How does a small helical protein grip a surface that mixes greasy side chains with charged ones? Covering hydrocarbon is rewarding, but any polar group buried along the way needs a new partner to replace water. That is the problem posed by this helical site on a MalT-like TPR region domain-containing protein from Streptomyces antimycoticus.

Target: MADAARDQRVQAQVLYELGSTQYAMGRADDAKGFLIRAHRMRANLGDGEIRSPRWIARTLEMLGQAAEEQGHVSRASRFYKTSLEQYELINLRDAERVRQRLRKLAE

Starting binder: MDLEKLEKELEGMSLRDLMEYIKELAADNSEEAKEIYDVAFKVFDVRFYEALLEMDDEDEDDEEDDELFREALDFFSSENFSYLN

Predicted complex (target, then binder):
């Protein structure tokens, strides 16, 4: 029973990686199909990772890369700036803050 | 409650109505409201992601950003940031 959920999570990860690869190859239309399917599968699993802002920031970054490869500089810049805003909201300092607290407790 | 029926009803709402509903649910401390909030945000997350990917359509990138899309992005980020903290 738990194997079915694990299999679907693995399938979603494969679809995400396939979509990312398609974007890197300049195949944006194919990439969107894989990314949408991966996102829906992970959302249906109730996986906490789907609620992570990293997926939005990464997708915006990928959209910027695709626009840049097409020579759409203004569009690429807008996507990158929006992606950066989302990465900064994820607040890597929170991760480091928690990490440091754990290290202090172990001392 | 019937979560599949709830999801289908939520999927029929506009993105703006869904955002406003989620805000109301977030202010309600009942266990029922918390359960509905999780479902509603999942629906919003999927629909928002689909809208994001549609920005890669043939629309020109010099057009003004959709005010609704910008509001939805800010809402999504605010809710996820609060959830992660």
């Amino acid at each position: 029973m738990a194997d079915a959920a694990r299999d679907q999570r693995v399938q979603a990860q494969v679809l995400y990686e396939l979509g990312s690869t398609q974007y890197a190859m300049g195949r944006a239309d194919d990439a969107k199909g894989f990314l949408i399917r991966a996102h829906r599968m992970r959302a249906n699993l109730g996986d906490g990772e789907i609620r992570s802002p990293r997926w939005i920031a990464r997708t915006l970054e990928m959209l910027g890369q695709a626009a840049e490869e097409q020579g759409h500089v203004s569009r690429a810049s807008r996507f990158y700036k929006t992606s950066l805003e989302q990465y900064e909201l994820i607040n890597l300092r929170d991760a480091e803050r928690v990490r440091q607290r754990l290290r202090k407790l172990a001392e | 409650m019937d979560l599949e029926k709830l999801e289908k009803e939520l999927e029929g709402m506009s993105l703006r109505d869904l955002m406003e509903y989620i805000k109301e649910l977030a202010a309600d401390n009942s266990e029922e409201a918390k359960e509905i909030y999780d479902v509603a945000f999942k629906v919003f997350d999927v629909r928002f992601y689909e809208a994001l990917l549609e920005m890669d359509d043939e629309d020109e990138d010099d057009e003004e950003d959709d005010e609704l899309f910008r509001e939805a992005l800010d809402f999504f980020s605010s809710e996820n940031f609060s959830y992660l903290n």

All structures and binding effects here are computed, and only experiments could confirm them. Each mutant is made from the best design so far and compared with it. Mutations are always in the binder, whose third and fourth helices face the target.

I'm tempted to drop V46I with M55V from the panel. Would that mean missing a better binder?

Prediction: No, it binds about the same. In helix 3, isoleucine 46 settles against target R40 and A43, which valine only grazed. Valine 55, however, gives up methionine's contact with target F79 and backbone hydrogen bond to target R75. Gain and loss may cancel, and neither mutation is kept.

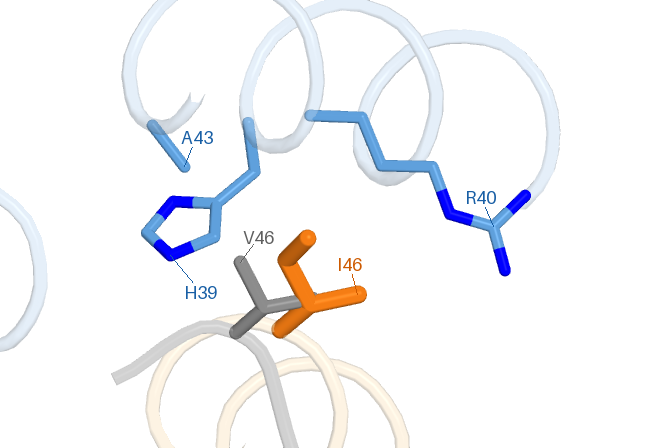
V46I beside target H39, R40 and A43, with the old side chain gray, the new one orange and target residues blue. Only one of the repeated predictions is pictured each time, with dashes for its possible hydrogen bonds; the text follows the consensus of the predictions, so the two can differ.

Does D45S with L52I hurt binding?

Prediction: No, it helps, and both are carried forward. Serine 45 preserves aspartate's hydrogen bond to target H39 without the charge. Isoleucine 52 still meets target I56 and L60 but leaves T59 and L63. Shedding a charge may make burial cheaper, though either mutation could be responsible.

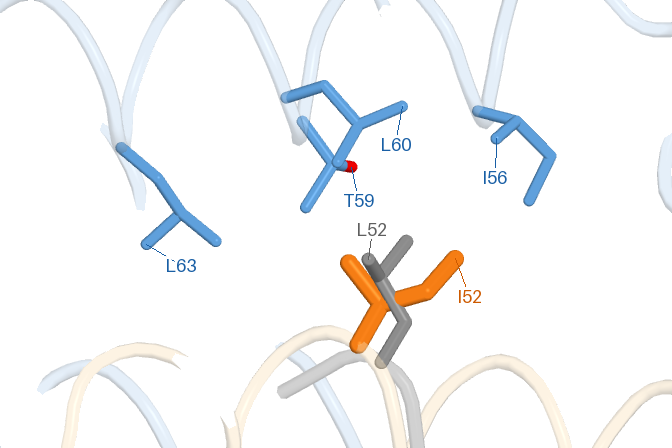
L52I with target I56, T59, L60 and L63.

Is N80P with F81T a gain-of-affinity pair?

Prediction: No, it reduces affinity. Proline 80, in helix 4, loses asparagine's hydrogen bond to the target R51 backbone. Threonine 81 bonds to R51 but abandons target L89, and binder Y83 and L84 lose their contacts. Proline may distort the helix, although it is not tested alone.

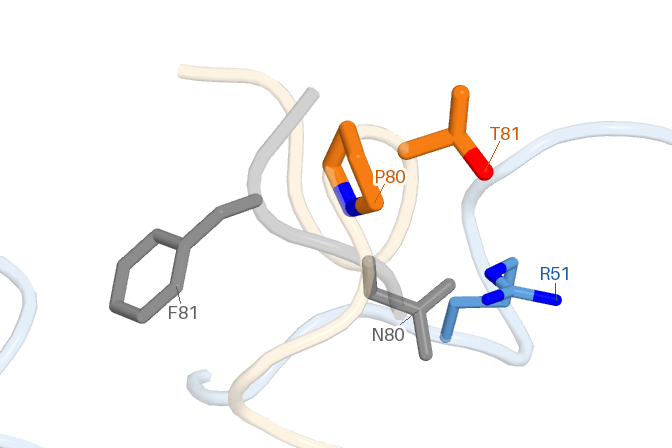
N80P and F81T near target R51, with the old binder laid onto the new pose.

What's the verdict on Y49H?

Prediction: Strongly unfavourable, with much weaker binding. Binder Y49 lies among target L35, I36, H39, W55 and T59, hydrogen-bonding to T59. With histidine, no reliable binding arrangement emerges. The smaller, more polar ring probably cannot both fill this pocket and reach the threonine.

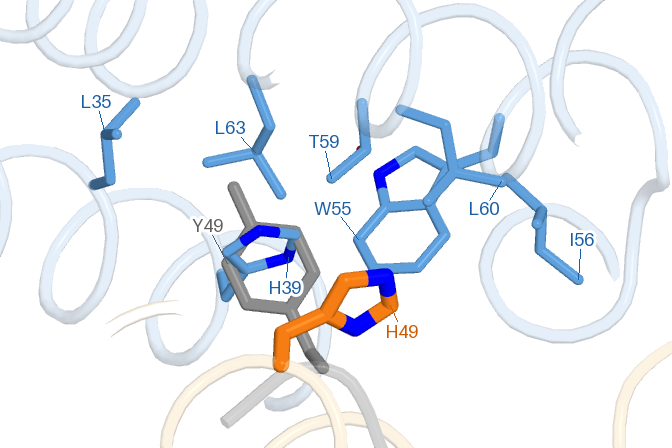
Y49H with target L35, H39, W55, I56 and T59.

Would E50D likely compromise the binder's hold on the target?

Prediction: Yes, it likely would. Aspartate keeps the salt bridge to target R40 but loses glutamate's contact with target I36. The extra methylene seems useful as a greasy surface, so matching the charge is not enough.

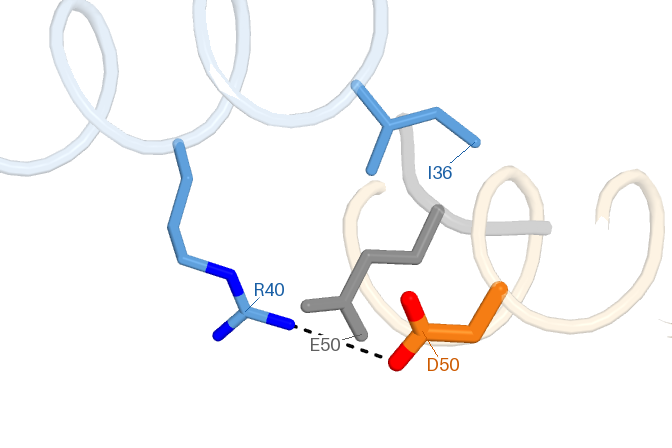
E50D with target I36 and R40.

Is the binder worse after F48W, L53I and D56T than the best design so far?

Prediction: Yes, it binds far worse. Tryptophan 48 loses phenylalanine's contact with target I56. Isoleucine 53 keeps leucine's neighbours but not its backbone hydrogen bond to target K32. Threonine 56 trades a hydrogen bond to target Y23 for contact with target F79. The bulky tryptophan may fit poorly, but the blame cannot be assigned.

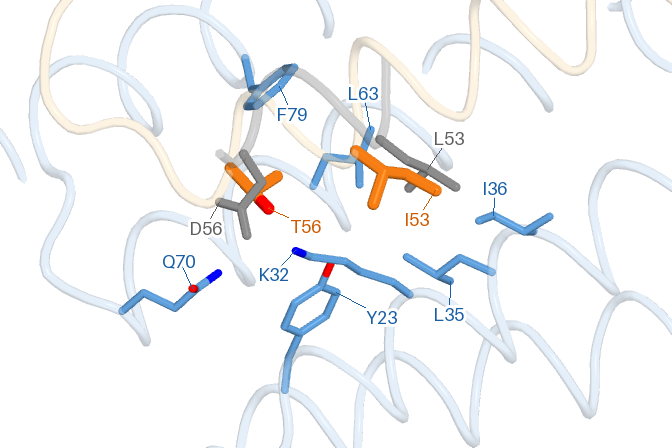
D56T and L53I with target Y23, K32, L35, I36, L63 and F79.

I'm tempted to skip F48Y. Would I miss a better binder?

Prediction: No, skip it; binding declines sharply. Binder F48 rests against target I56, whereas the tyrosine mutant finds no dependable placement. Only a hydroxyl has been added, which suggests little tolerance here for extra bulk or polarity.

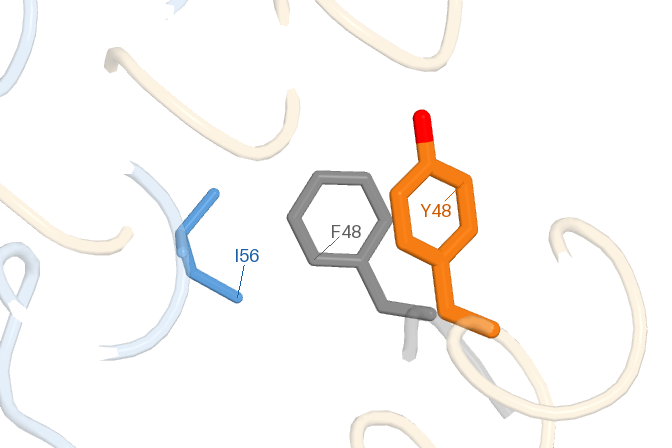
F48Y near target I56, with the mutant laid onto the earlier design's pose.

Does combining E50L, D61S and F69Y hurt binding?

Prediction: Yes, badly, and the complex becomes uncertain. Leucine cannot replace binder E50's salt bridge to target R40, nor serine those from loop residue D61 to target R75 and R78. Binder F69, which touched target T82, gains a hydroxyl. Removing acids that face arginines is a plausible cause.

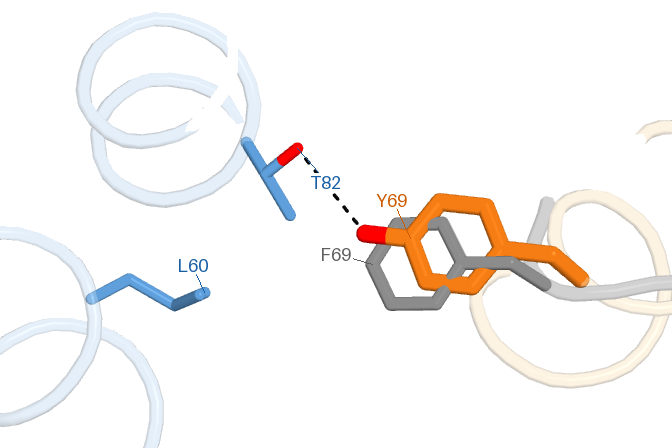
F69Y with target L60 and T82.

Is the set F41Y, V46I and D56A a gain-of-affinity change?

Prediction: Yes, affinity improves, and all three stay. Tyrosine 41 adds target I50 to its contact with R51, and isoleucine 46 adds target A43 to R40. Alanine 56 loses the hydrogen bond to target Y23 but nestles against Y23 and L63, while its backbone bonds to target R75. Better nonpolar fit may explain the shared gain.

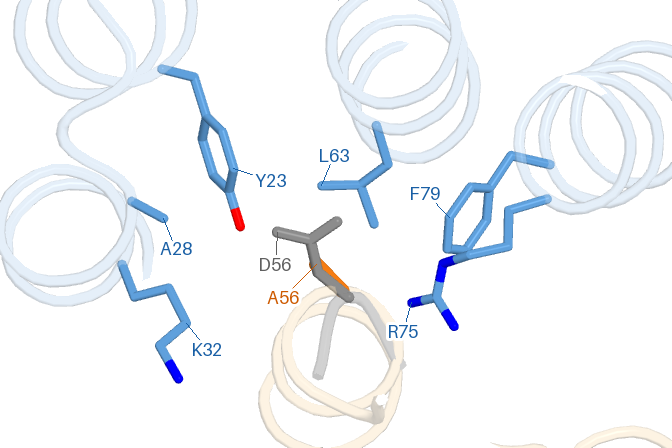
D56A with target Y23, L63 and R75.

What's the verdict on Y49H with F81L?

Prediction: Unfavourable, with weaker binding. Histidine 49 touches only target H39, giving up L35, I56 and the hydrogen bond to T59. Leucine 81 reaches target L89, which phenylalanine no longer held, but that apparently cannot make up the difference.

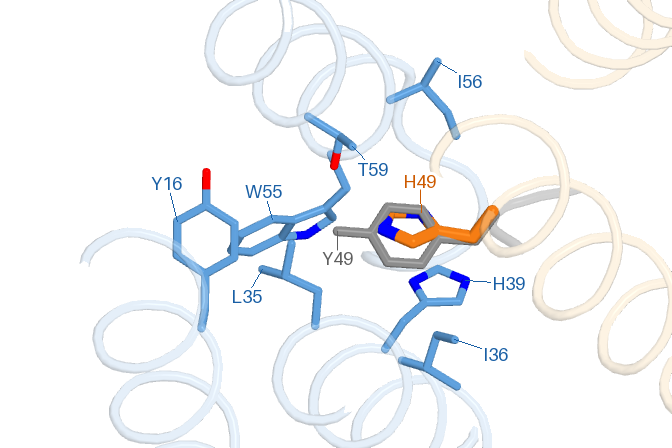
Y49H with target L35, H39, I56 and T59.

Would Y49H, E67S and L73Y together likely loosen the binder's hold?

Prediction: Yes, severely, leaving no credible docked structure. Binder E67 had no lasting target contact, while L73 lay against target T82 and Q86. Losing tyrosine 49 from its pocket could be enough, given the result for Y49H alone.

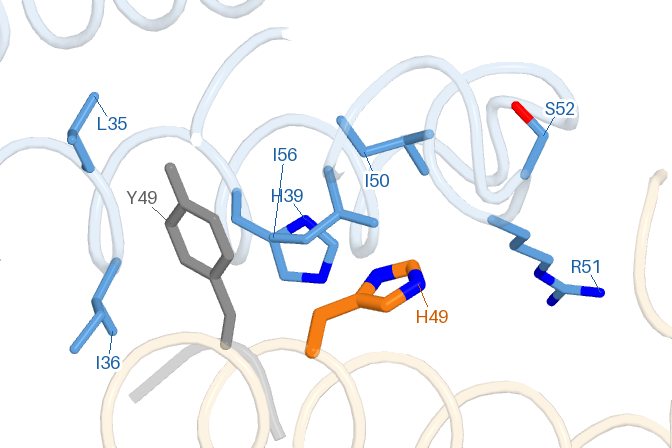
Y49H with target L35, I36, H39 and I56.

Is the binder worse after Y37F, L53G and D61R?

Prediction: Yes, it binds much worse, and its position is unresolved. Binder Y37 only brushed target R51. Glycine removes the leucine that covered target K32, L35 and I36, and tends to destabilize helices. Arginine 61 replaces a salt-bridge partner of target R78 with a like charge. Either of those last two changes could be costly.

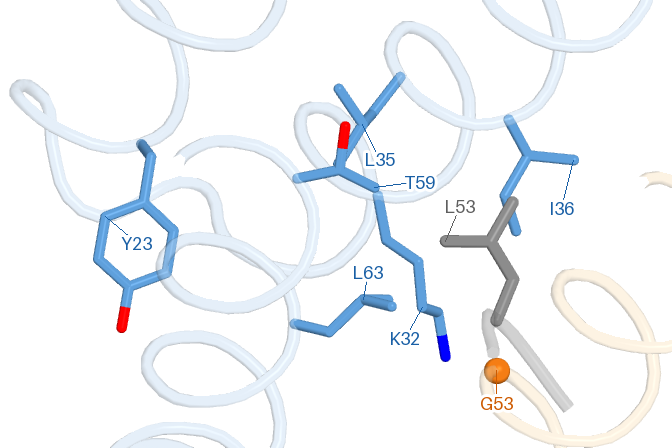
L53G with target K32, L35 and I36.

Suppose I drop Y49Q from the panel. Would that mean missing a better binder?

Prediction: No, drop it; binding declines steeply, with no convincing complex. Glutamine can form hydrogen bonds, but it lacks the broad ring that spans target L35, H39, I56 and T59. As with histidine, polarity seems a poor substitute for tyrosine's size and shape.

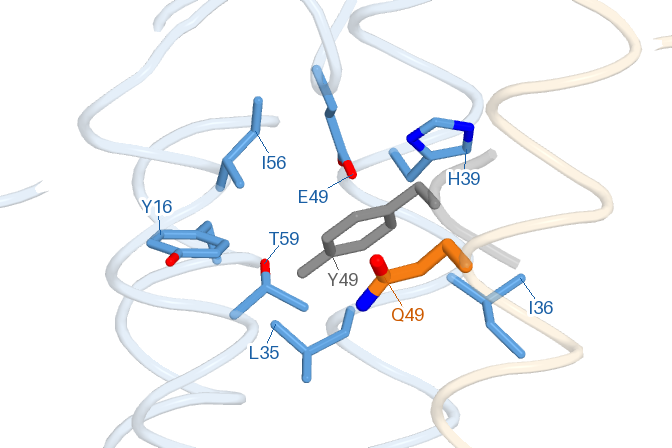
Y49Q with target L35, H39, I56 and T59.

Does L73Y hurt binding?

Prediction: Yes, it does. Tyrosine keeps leucine's contacts with target T82 and Q86, reaches target E85, and hydrogen-bonds to Q86 and the T82 backbone. These contacts do not explain the decline, a reminder that a busier interface need not be a better one.

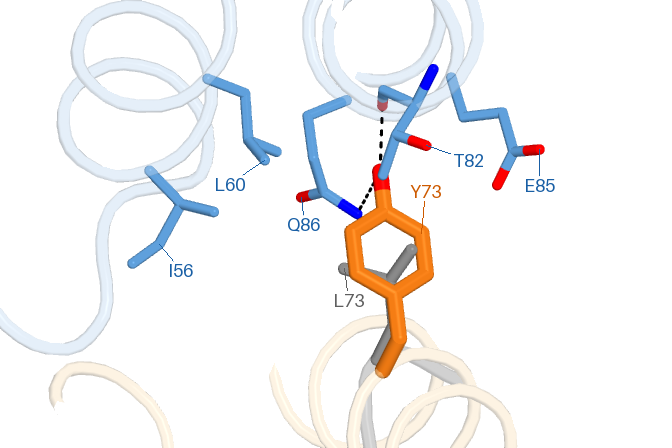
L73Y with target T82, E85 and Q86.

Is N80S a gain-of-affinity substitution?

Prediction: Yes, affinity improves, and the mutation is kept. By this stage asparagine 80 merely leans on target R51. Serine restores the hydrogen bond to that residue's backbone and touches target P53, though binder S45 loses a backbone bond to target H39. A short polar side chain probably fits this spot more easily.

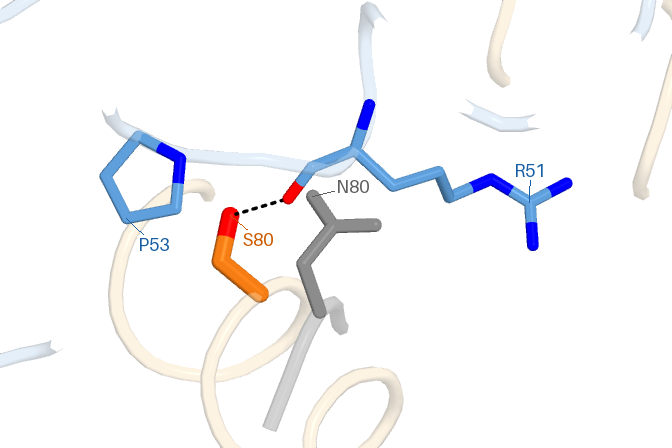
N80S with target R51 and P53.

What's the verdict on Y49H, L73Y and S77T together?

Prediction: Very unfavourable, with far weaker binding and no trustworthy arrangement. The first two mutations each weakened predicted binding alone. Threonine adds a methyl where binder S77 hydrogen-bonded to target Q86, but its own effect cannot be separated.

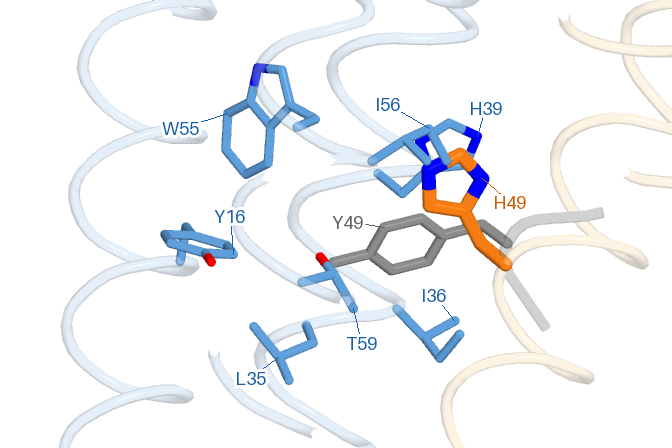
Y49H with target L35, H39, W55, I56 and T59.

Would Y49H with L84M likely compromise the hold on the target?

Prediction: Yes, greatly. Histidine 49 hydrogen-bonds to target H39 and touches W55 and I56, yet loses L35 and T59. Methionine 84 lets go of target P53, and binder Y41 and S45 slip off target I50. The new hydrogen bond appears to be inadequate compensation.

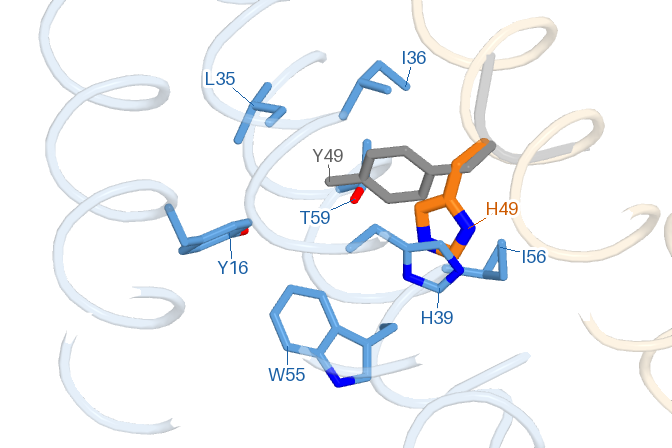
Y49H with target L35, H39, W55, I56 and T59.

Is the binder worse after K42E, F48L and D61A?

Prediction: Yes, it binds far worse. Glutamate 42 loses lysine's hydrogen bond to target N44 and only skims A43. Leucine 48 fails to hold target I56, and alanine 61 cannot form a salt bridge with target R78. The losses are spread out, so no single cause emerges.

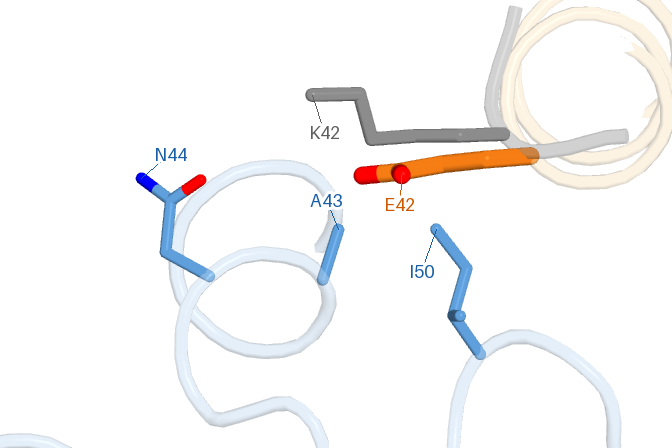
K42E with target A43, N44 and I50.

The best design overall carries F41Y, D45S, V46I, L52I, D56A and N80S. It has a confidently modelled interface and is predicted to bind far better than the start.

Final binder: MDLEKLEKELEGMSLRDLMEYIKELAADNSEEAKEIYDVAYKVFSIRFYEAILEMADEDEDDEEDDELFREALDFFSSESFSYLN

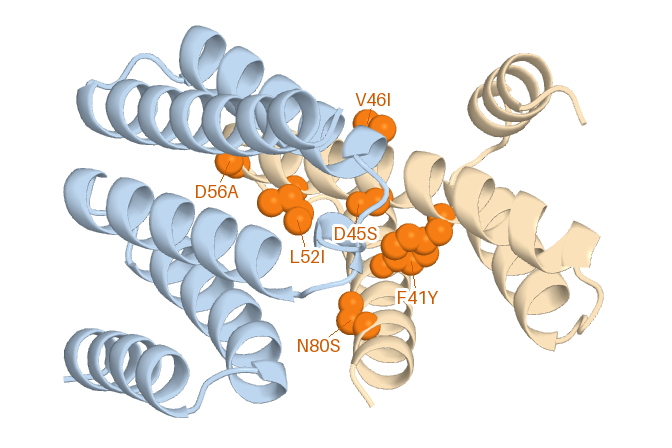
The final complex, with the target pale blue, the binder pale orange and side chains that differ from the start as orange spheres.

What does this target want? The predictions favor a closely fitted hydrophobic core from binder helix 3: tyrosine at 49 bonding to target T59, phenylalanine at 48 against target I56, and aliphatic side chains at 52 and 53. Binder Y41, S45, I46 and A56 suit the surrounding surface, though their support comes from grouped mutations.

Around that core, the predictions favor glutamate at binder position 50, long enough to cover target I36 while pairing with R40, and probably an acid at 61 facing target R78. In binder helix 4, they prefer leucine at 73 and serine at 80. They argue against histidine or glutamine at 49, a hydroxyl on the ring at 48, shortening the acid at 50 and tyrosine at 73, and more tentatively against glycine at 53 or proline at 80.